# Recognizing a mixed polar and nonpolar surface on a GntR regulator

The site on this bacterial GntR-family transcriptional regulator posed a problem of mixed chemistry. Leucine, valine and threonine side chains lay among arginines, glutamates and exposed backbone groups, so a binder had to cover nonpolar surface while accommodating polar neighbors that would otherwise interact with water.

Target sequence: MKLIISNVSGIPIYEQIKQQIKSAIMSGDLQKGETLPSLRTLAKELKISVLTVTRAYTELEQEGFVKNIQGRGCFVLDQGSELLKEQLICKIENNLLEAINTARVANISKEDLHNLLNILMEEK

Starting binder, a 65-residue minibinder: SKEAMLEQAKEIAERLGDPEAQFLYKQMKMLVNDDDDDDDDDDDEEEDEILLNRFLQILILAAAQ

Co-folded model of the target and the binder:
């Protein structure tokens, strides 16, 4: 697992750690039941305080993405990717509703919207 | 000991009952549970006790209010 920490982004380091772990869960780089690095290992690799890593892992556990088991480590939960996926689906739905409303105002047909979506998905 | 500090923090966090106290206790618990892979046993133990004591003092001060 590769984490890239920026001191200049304005985002707290613990939040950067959280977001990158969540992204790895979603992409499949961290699979359910997989173990995160220990707090001390990650802090040493990133050259940051163990307290910063502790906060990130504790928040991830509180949010339901990981589970810390004494003597075994911190594990990716089965529910973690599902919780994240549901959040992303809701965001997609809201964005689509806004696009649909704009299309209605502009008299853009369902067929034209479909074509636009296909073009946008192919650009990436 | 780490376990003794954890038990004291648990008692204080339960008595306070607020989310911040519970979060501090959870962080202390995460730190204690992280110690099963280290090669620097004595130095890590002292650093952990210093960090755990810092969290515990915050809880004690909160309880005194």
């Amino acid at each position: 697992m590769k984490l890239i920490i920026s001191n200049v982004s304005g985002i707290p380091i613990y939040e950067q750690i959280k977001q990158q772990i969540k992204s790895a869960i979603m992409s499949g780089d961290l699979q359910k039941g997989e173990t995160l690095p220990s707090l001390r290992t990650l802090a040493k690799e990133l050259k940051i305080s163990v307290l910063t890593v502790t906060r990130a892992y504790t928040e991830l556990e509180q949010e339901g993405f990981v589970k810390n088991i004494q003597g075994r480590g911190c594990f990716v939960l089965d529910q973690g990717s599902e919780l994240l996926k549901e959040q992303l689906i809701c965001k997609i739905e809201n964005n689509l509703l806004e696009a649909i409303n704009t299309a209605r105002v502009a008299n853009i047909s369902k067929e034209d919207l479909h074509n636009l979506l296909n073009i946008l998905m192919e650009e990436k | 000991s780490k376990e003794a500090m954890l038990e004291q923090a648990k008692e204080i966090a339960e008595r306070l009952g607020d989310p911040e106290a519970q979060f501090l206790y959870k962080q202390m618990k995460m730190l204690v549970n992280d110690d099963d892979d280290d090669d620097d046993d004595d130095d890590d133990e002292e650093e952990d006790e210093i960090l755990l004591n810092r969290f515990l003092q915050i809880l004690i001060l909160a309880a005194a209010q």

All structures and outcomes here came from computation, and no affinity was measured. Each mutant was compared with the parent, meaning the best design up to that point, and every swap refers to a binder position.

At the start, binder helix 2 laid F23, Q27 and M30 across a face that included target T54, R55 and T58. In the acidic loop that followed, binder D34 hydrogen-bonded to the backbone of target L39 and R40. From helix 3, binder L51 and F55 met the target's own L51.

## Helix 2 and the target's helical face

The first mutant, Q27M+D39G+D43E, was a better predicted binder and became the parent. Binder Q27 had rested against target T54 and T58, and methionine kept both contacts while adding target R55. Its flexible, nonpolar chain plausibly suited the threonine methyl groups and the arginine's hydrocarbon stem. Binder positions 39 and 43 made no lasting contact before or after, although the three swaps could not be credited separately. Meanwhile, binder D34 lost its bond to the target R40 backbone, and the two L51 residues parted.

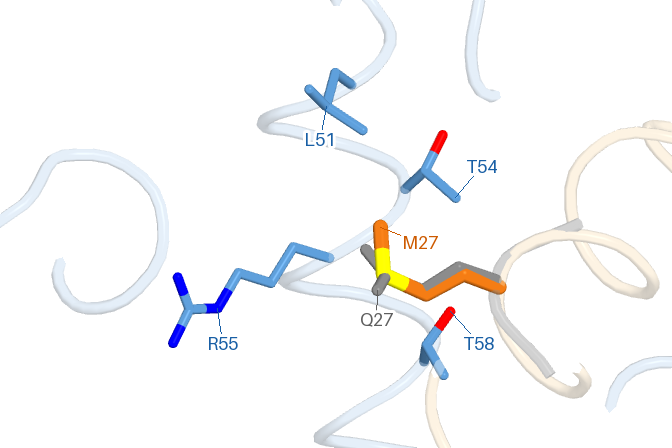
Q27M beside target L51, T54, R55 and T58, with the old side chain in gray, the new one in orange and target residues in blue. Dashes in these pictures mark polar contacts in a single prediction; the discussion ignores those that don't recur across predictions.

K26S was predicted to be neutral. The helix 2 lysine had only grazed target T58 and Q62, whereas serine formed a hydrogen bond to Q62. Such a bond may gain little over the bonds to water that it replaces, and the parent was retained.

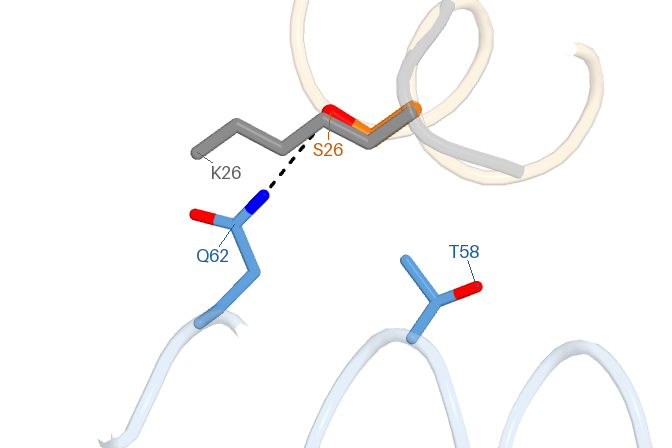
K26S with target T58 and Q62.

L31A gave a poorer predicted binder. Leucine, late in helix 2, had lightly touched target L39, V50 and T54, and alanine no longer reached V50. Although the two L51 residues met again, the result suggested that even loose cover over this nonpolar patch was useful.

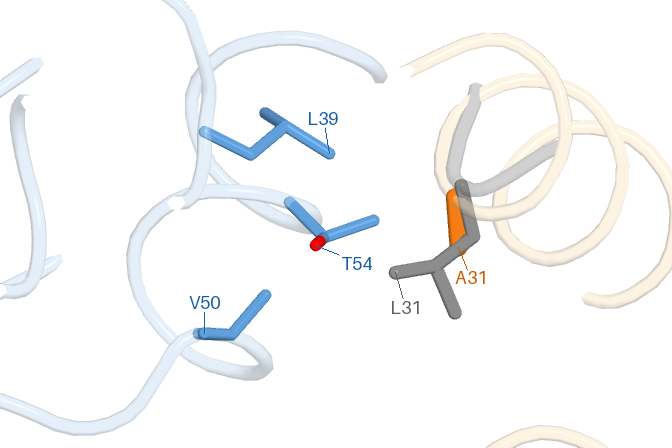
L31A with target L39, V50 and T54.

K26S+M27N+A63L was predicted to be strongly deleterious, and the mutant could not be placed reliably on the target. Serine 26 had been tolerated alone, and binder A63 in helix 3 lay outside the interface. Suspicion therefore fell on exchanging M27 for a short, polar asparagine, although that swap was not isolated.

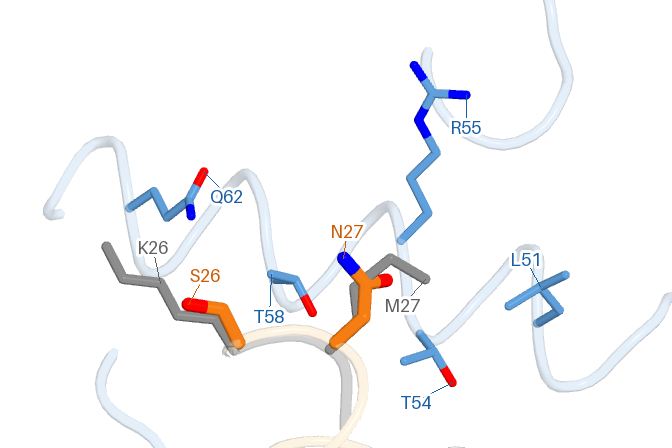
M27N and K26S with target L51, T54, R55, T58 and Q62.

## The acidic loop and its flanking helices

D35L made no appreciable difference to predicted binding. This loop aspartate had skimmed target S38 and G71 through G73, while leucine brushed target R40, and binder D34 regained its bond to the R40 backbone. Neither side chain at position 35 was closely engaged, which probably explained the tolerance.

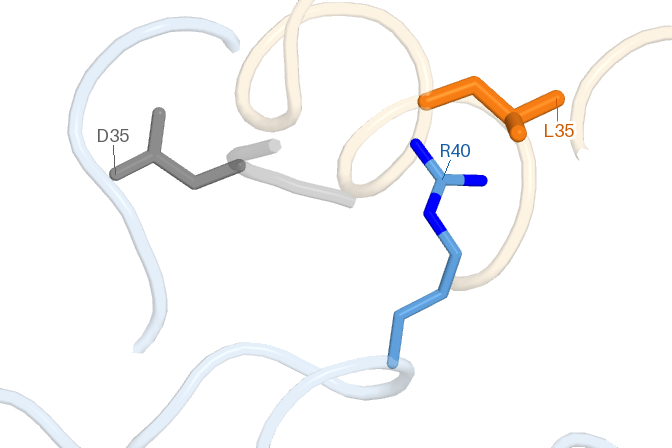
D35L near target R40, with the old binder laid onto the new pose.

M27L, by itself, produced a much poorer predicted binder, with no dependable bound arrangement. Leucine is similar to methionine in size and is also nonpolar, but it branches at the gamma carbon, as asparagine does. Methionine and the original glutamine are both unbranched there, so the surface formed by target T54, R55 and T58 appeared to need a long, slender side chain.

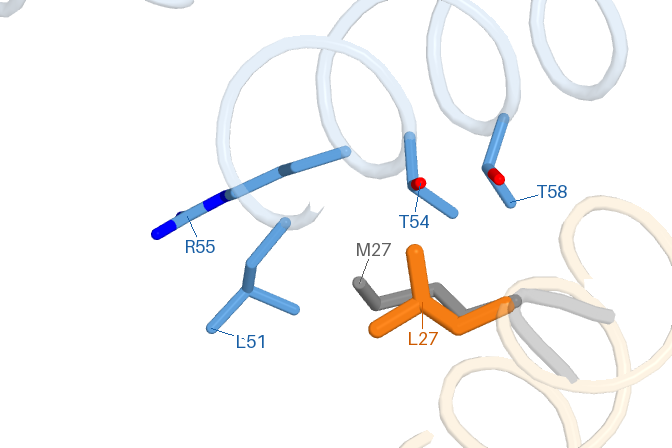
M27L with target L51, T54, R55 and T58, the mutant laid onto the parent's pose.

M27L+L31R+E47A was likewise predicted to be highly deleterious and left the binding geometry uncertain. Arginine brought a charge to the position facing target L39 and V50, while binder E47 in helix 3 had no regular partner to lose. Since M27L alone had been enough to unsettle the complex, little could be learned about the other two swaps.

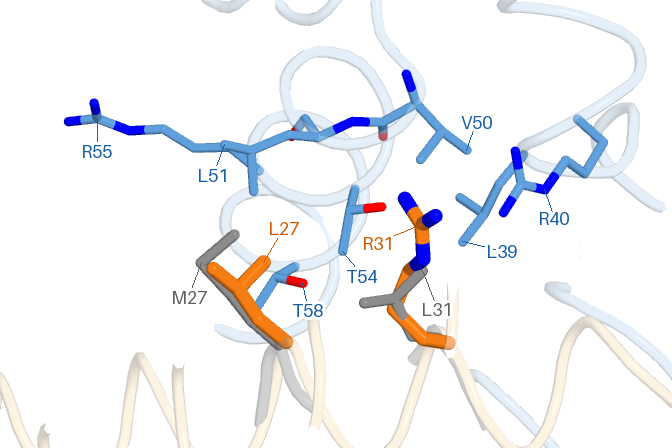
M27L and L31R with target L39, R40, V50, L51, T54, R55 and T58, the mutant laid onto the parent's pose.

With F23P, the predicted effect was severely deleterious, and no trustworthy complex emerged. The phenylalanine ring had covered parts of target R55, T58 and E59. Proline removed that broad surface and, lacking a backbone NH, may also have distorted helix 2.

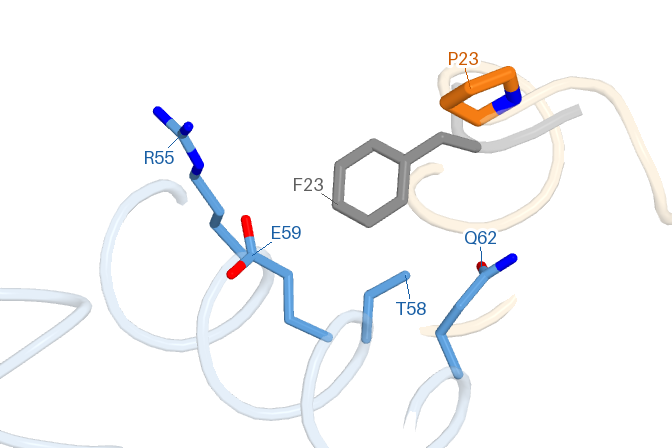
F23P with target R55, T58, E59 and Q62.

D36E was neutral in the prediction. The loop aspartate had leaned against target R40, and the longer glutamate lay against target G71 instead. One contact was traded for another, as might be expected of a mobile segment, and the parent stayed.

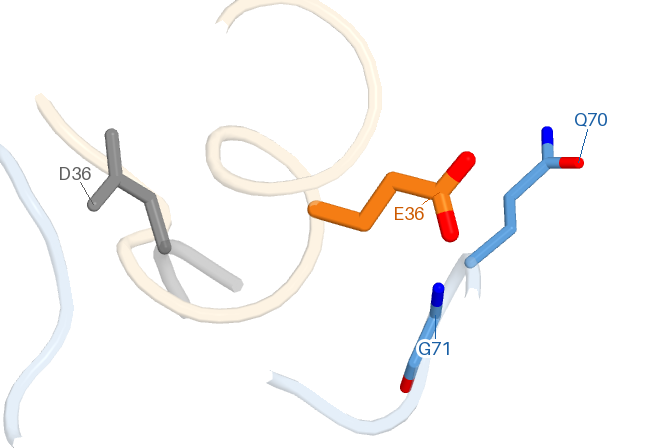
D36E near target Q70 and G71, with the old binder laid onto the new pose.

F55H was predicted to be deleterious. Both rings sat against target L51 from helix 3, but the smaller, more polar histidine was presumably a less suitable partner for leucine. Binder D34 also lost its contact with target S38.

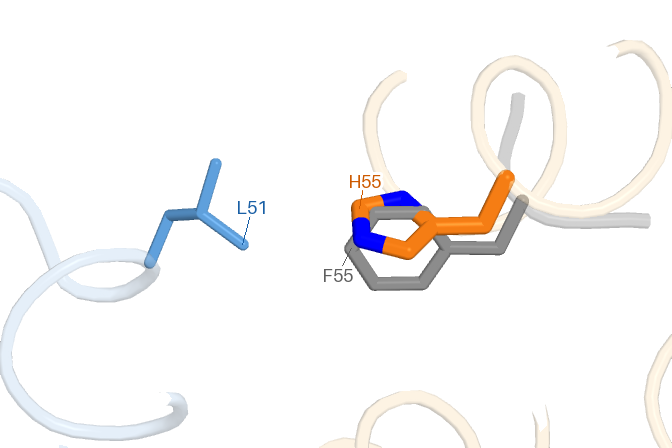
F55H with target L51.

## The end of helix 2, beside target L39 and N68

K26Y+D34A+E47D yielded a poorer predicted binder. Tyrosine settled against target Q62, and binder position 47 remained out of contact. Alanine 34 still met target L39 but gave up the aspartate's hydrogen bond to that backbone and its contact with target S38. New contacts from binder M27 to target L51 and binder L31 to target T54 did not compensate. The lost hydrogen bond was a plausible cause, though not a separable one.

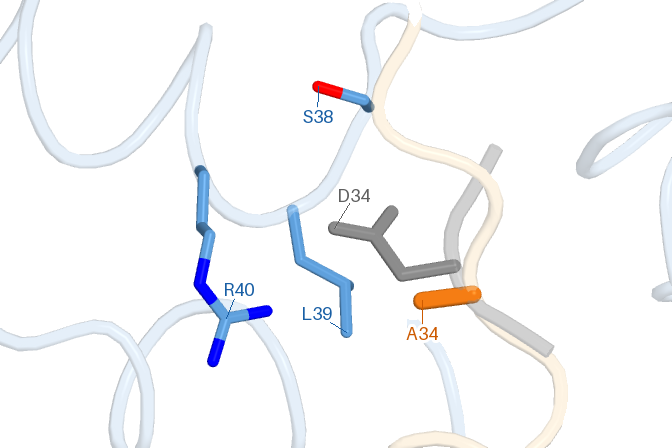
D34A with target S38, L39 and R40.

D34N was predicted to be beneficial and was carried forward. Asparagine lost the contact with target S38 but stayed against target L39, kept the bond to its backbone and added another to target N68. Unlike a carboxylate, an amide can both donate and accept hydrogen bonds, which probably suited it to bridging these partners. The backbone of binder N33 also bonded to target N68, and binder L31 closed onto target V50.

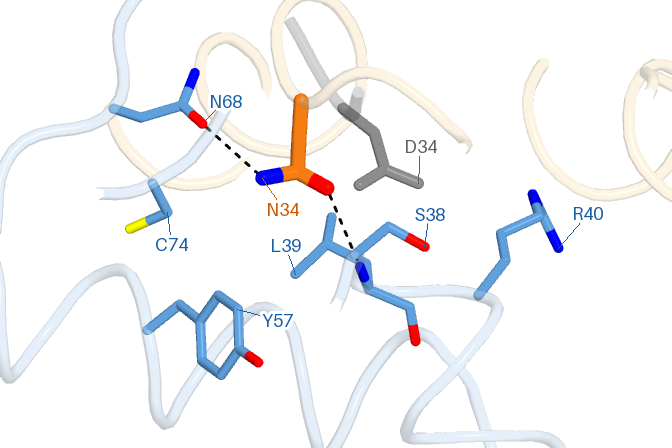
D34N with target S38, L39, R40, Y57, N68 and C74.

The mutant N34G+D36P+E47D was a poorer predicted binder than this new parent. Glycine lost both hydrogen bonds of N34, and proline moved position 36 from a loose approach to target S38, R40 and T41 onto target R72 and G73. Shortening binder E47 removed a salt bridge that it had by then formed with target R40. Contacts also shifted elsewhere, including the loss of binder F23 from target R55, so several causes were possible.

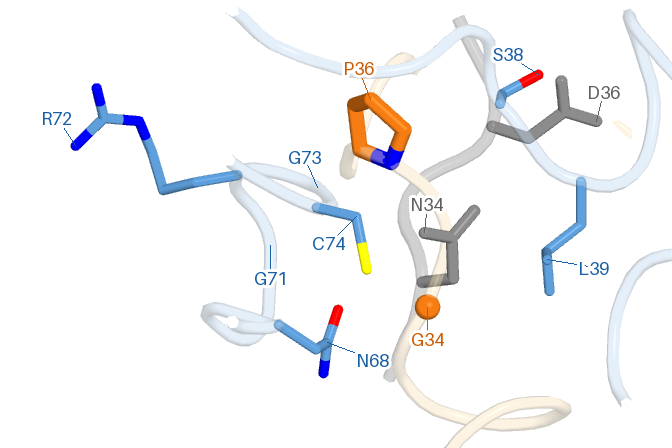
N34G and D36P with target S38, L39, N68, G71, R72, G73 and C74.

K26S, made in the N34 parent, was again predicted to be neutral. Serine bonded to target Q62 as before, and binder F23 now reached Q62 too. These added contacts at the rim seemed to be worth little, and lysine was kept.

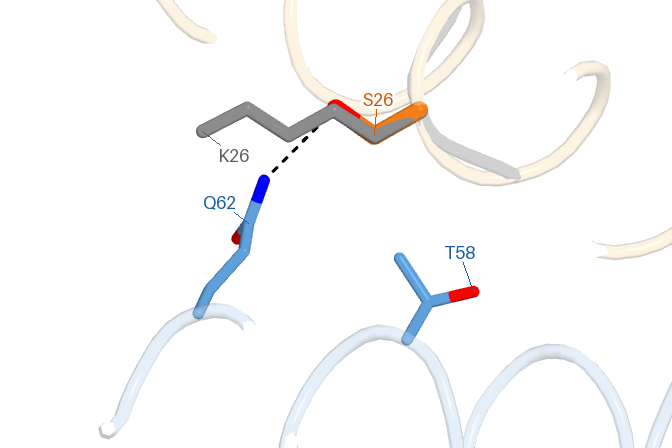
K26S in the N34 parent, with target T58 and Q62.

N34G alone was predicted to be strongly deleterious. The side-chain bonds to target L39 and N68 disappeared, as did the bond from the binder N33 backbone to N68. Binder N33 found target Q70 and binder D35 formed a salt bridge with target R40, but these did not make up the loss. Asparagine thus appeared to anchor the start of the loop, which glycine may also have loosened. The contacts did not clearly explain why the earlier triple mutant had suffered less.

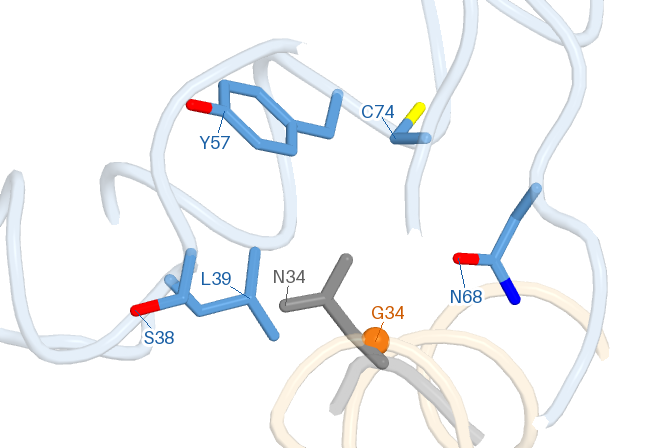
N34G with target S38, L39, Y57, N68 and C74.

N34Q also made a poorer predicted binder, though less drastically. Glutamine preserved the hydrogen bonds to target L39 and N68, yet binder N33 lost its backbone bond to N68 and binder L31 drew away from target V50. The extra methylene apparently let the amide find its partners only at the expense of the neighboring fit.

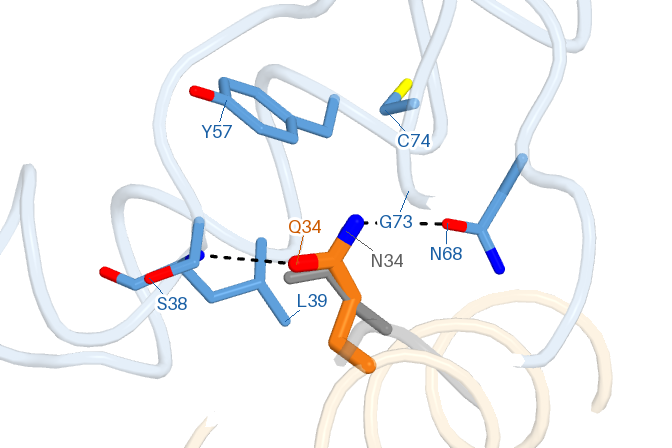
N34Q with target S38, L39, Y57, N68, G73 and C74.

## The loop and helix 3 around target R40

D36P+D48V+L61I was predicted to be beneficial and became the parent. Proline now lay against target R40, and its ring may have stiffened the loop. Valine 48 in helix 3 gave up a salt bridge to that arginine, while binder position 61 stayed clear of the target. Binder E45 gained a bridge to R40 as binder D44 lost its bridge and backbone bond, and binder K2 came near the like-charged arginine. Binder L31 shifted from target V50 to T54. With so much rearranged, no single swap could claim the gain.

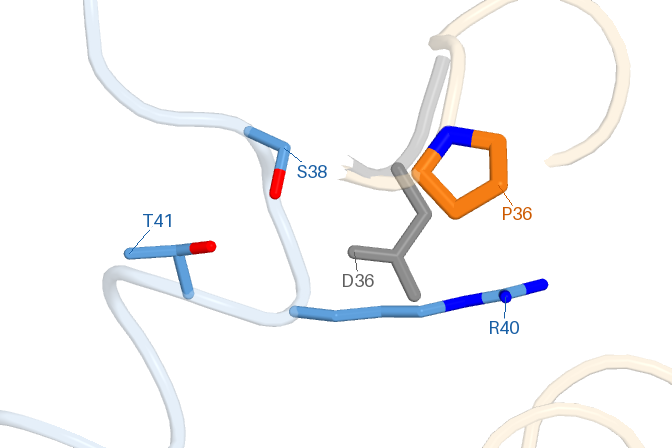
D36P with target S38, R40 and T41.

For D44G, the prediction was a far poorer binder. The aspartate, near the start of helix 3, had rested on target R40 and formed a salt bridge with target K44, whereas glycine made no persistent contact. Binder P36 left R40 and binder L31 left target T54, despite a new bridge from binder D38 to R40 and contacts from binder E47 and I50 to target L51. Glycine may have both removed a support and frayed the helix.

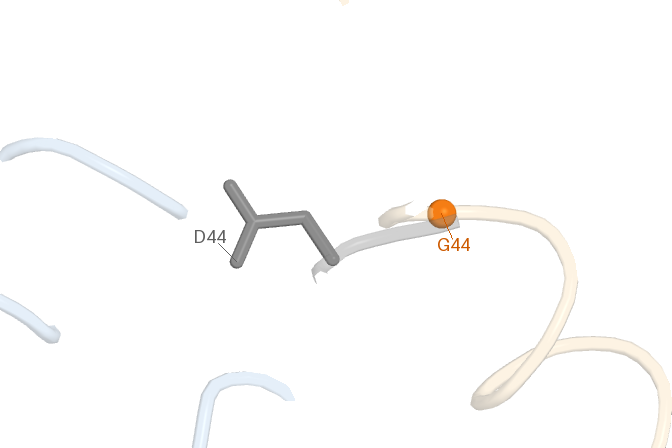
D44G, with the old binder laid onto the new pose and no target residue close enough to be drawn.

D44Y gave a better predicted binder and was kept. Tyrosine surrendered the salt bridge with target K44 but spanned target R40 and V50, a pairing well suited to an aromatic ring, which can lie against both arginine and nonpolar groups. Binder D41 replaced E45 as a salt-bridge partner of R40, and binder K2 no longer approached it. Together with the glycine result, this suggested that position 44 needed a side chain in contact with the target, but not necessarily a charge.

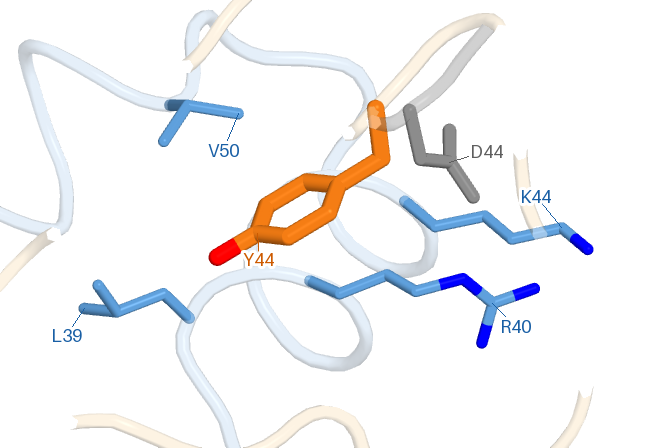
D44Y with target L39, R40, K44 and V50.

## What the target favored

The best design carried Q27M, D34N, D36P, D39G, D43E, D44Y, D48V and L61I. It was a far better predicted binder than the starting design, and its interface was modelled with confidence.

Final binder: SKEAMLEQAKEIAERLGDPEAQFLYKMMKMLVNNDPDDGDDDEYEEEVEILLNRFLQILIIAAAQ

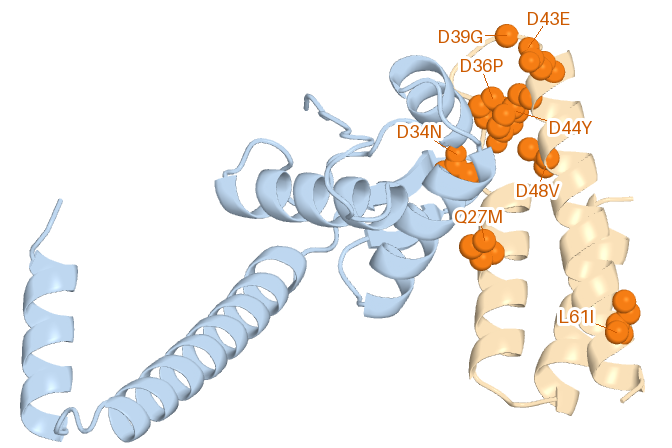
The final complex, with the target in pale blue, the binder in pale orange and side chains that differ from the start as orange spheres.

Along helix 2, the predictions favored the broad ring of binder F23 over target R55, T58 and E59, a slender methionine at binder position 27, and leucine rather than alanine at 31. Binder M30 contacted target L39, T54, Y57, E61 and N68 in both the first and last designs, but was never varied. In the loop, position 34 was best served by asparagine, whose short amide bridged the target L39 backbone and N68.

Around target R40, the favored arrangement combined binder Y44 and P36 with a salt bridge from binder D41, though only the tyrosine's benefit was isolated. Farther along helix 3, binder L51 and F55 supplied nonpolar cover for target L51. Binder positions 26 and 35 tolerated the single swaps tried. The predictions argued against proline at binder position 23, early branching at 27, glycine at 34 or 44, a longer amide at 34 and histidine at 55.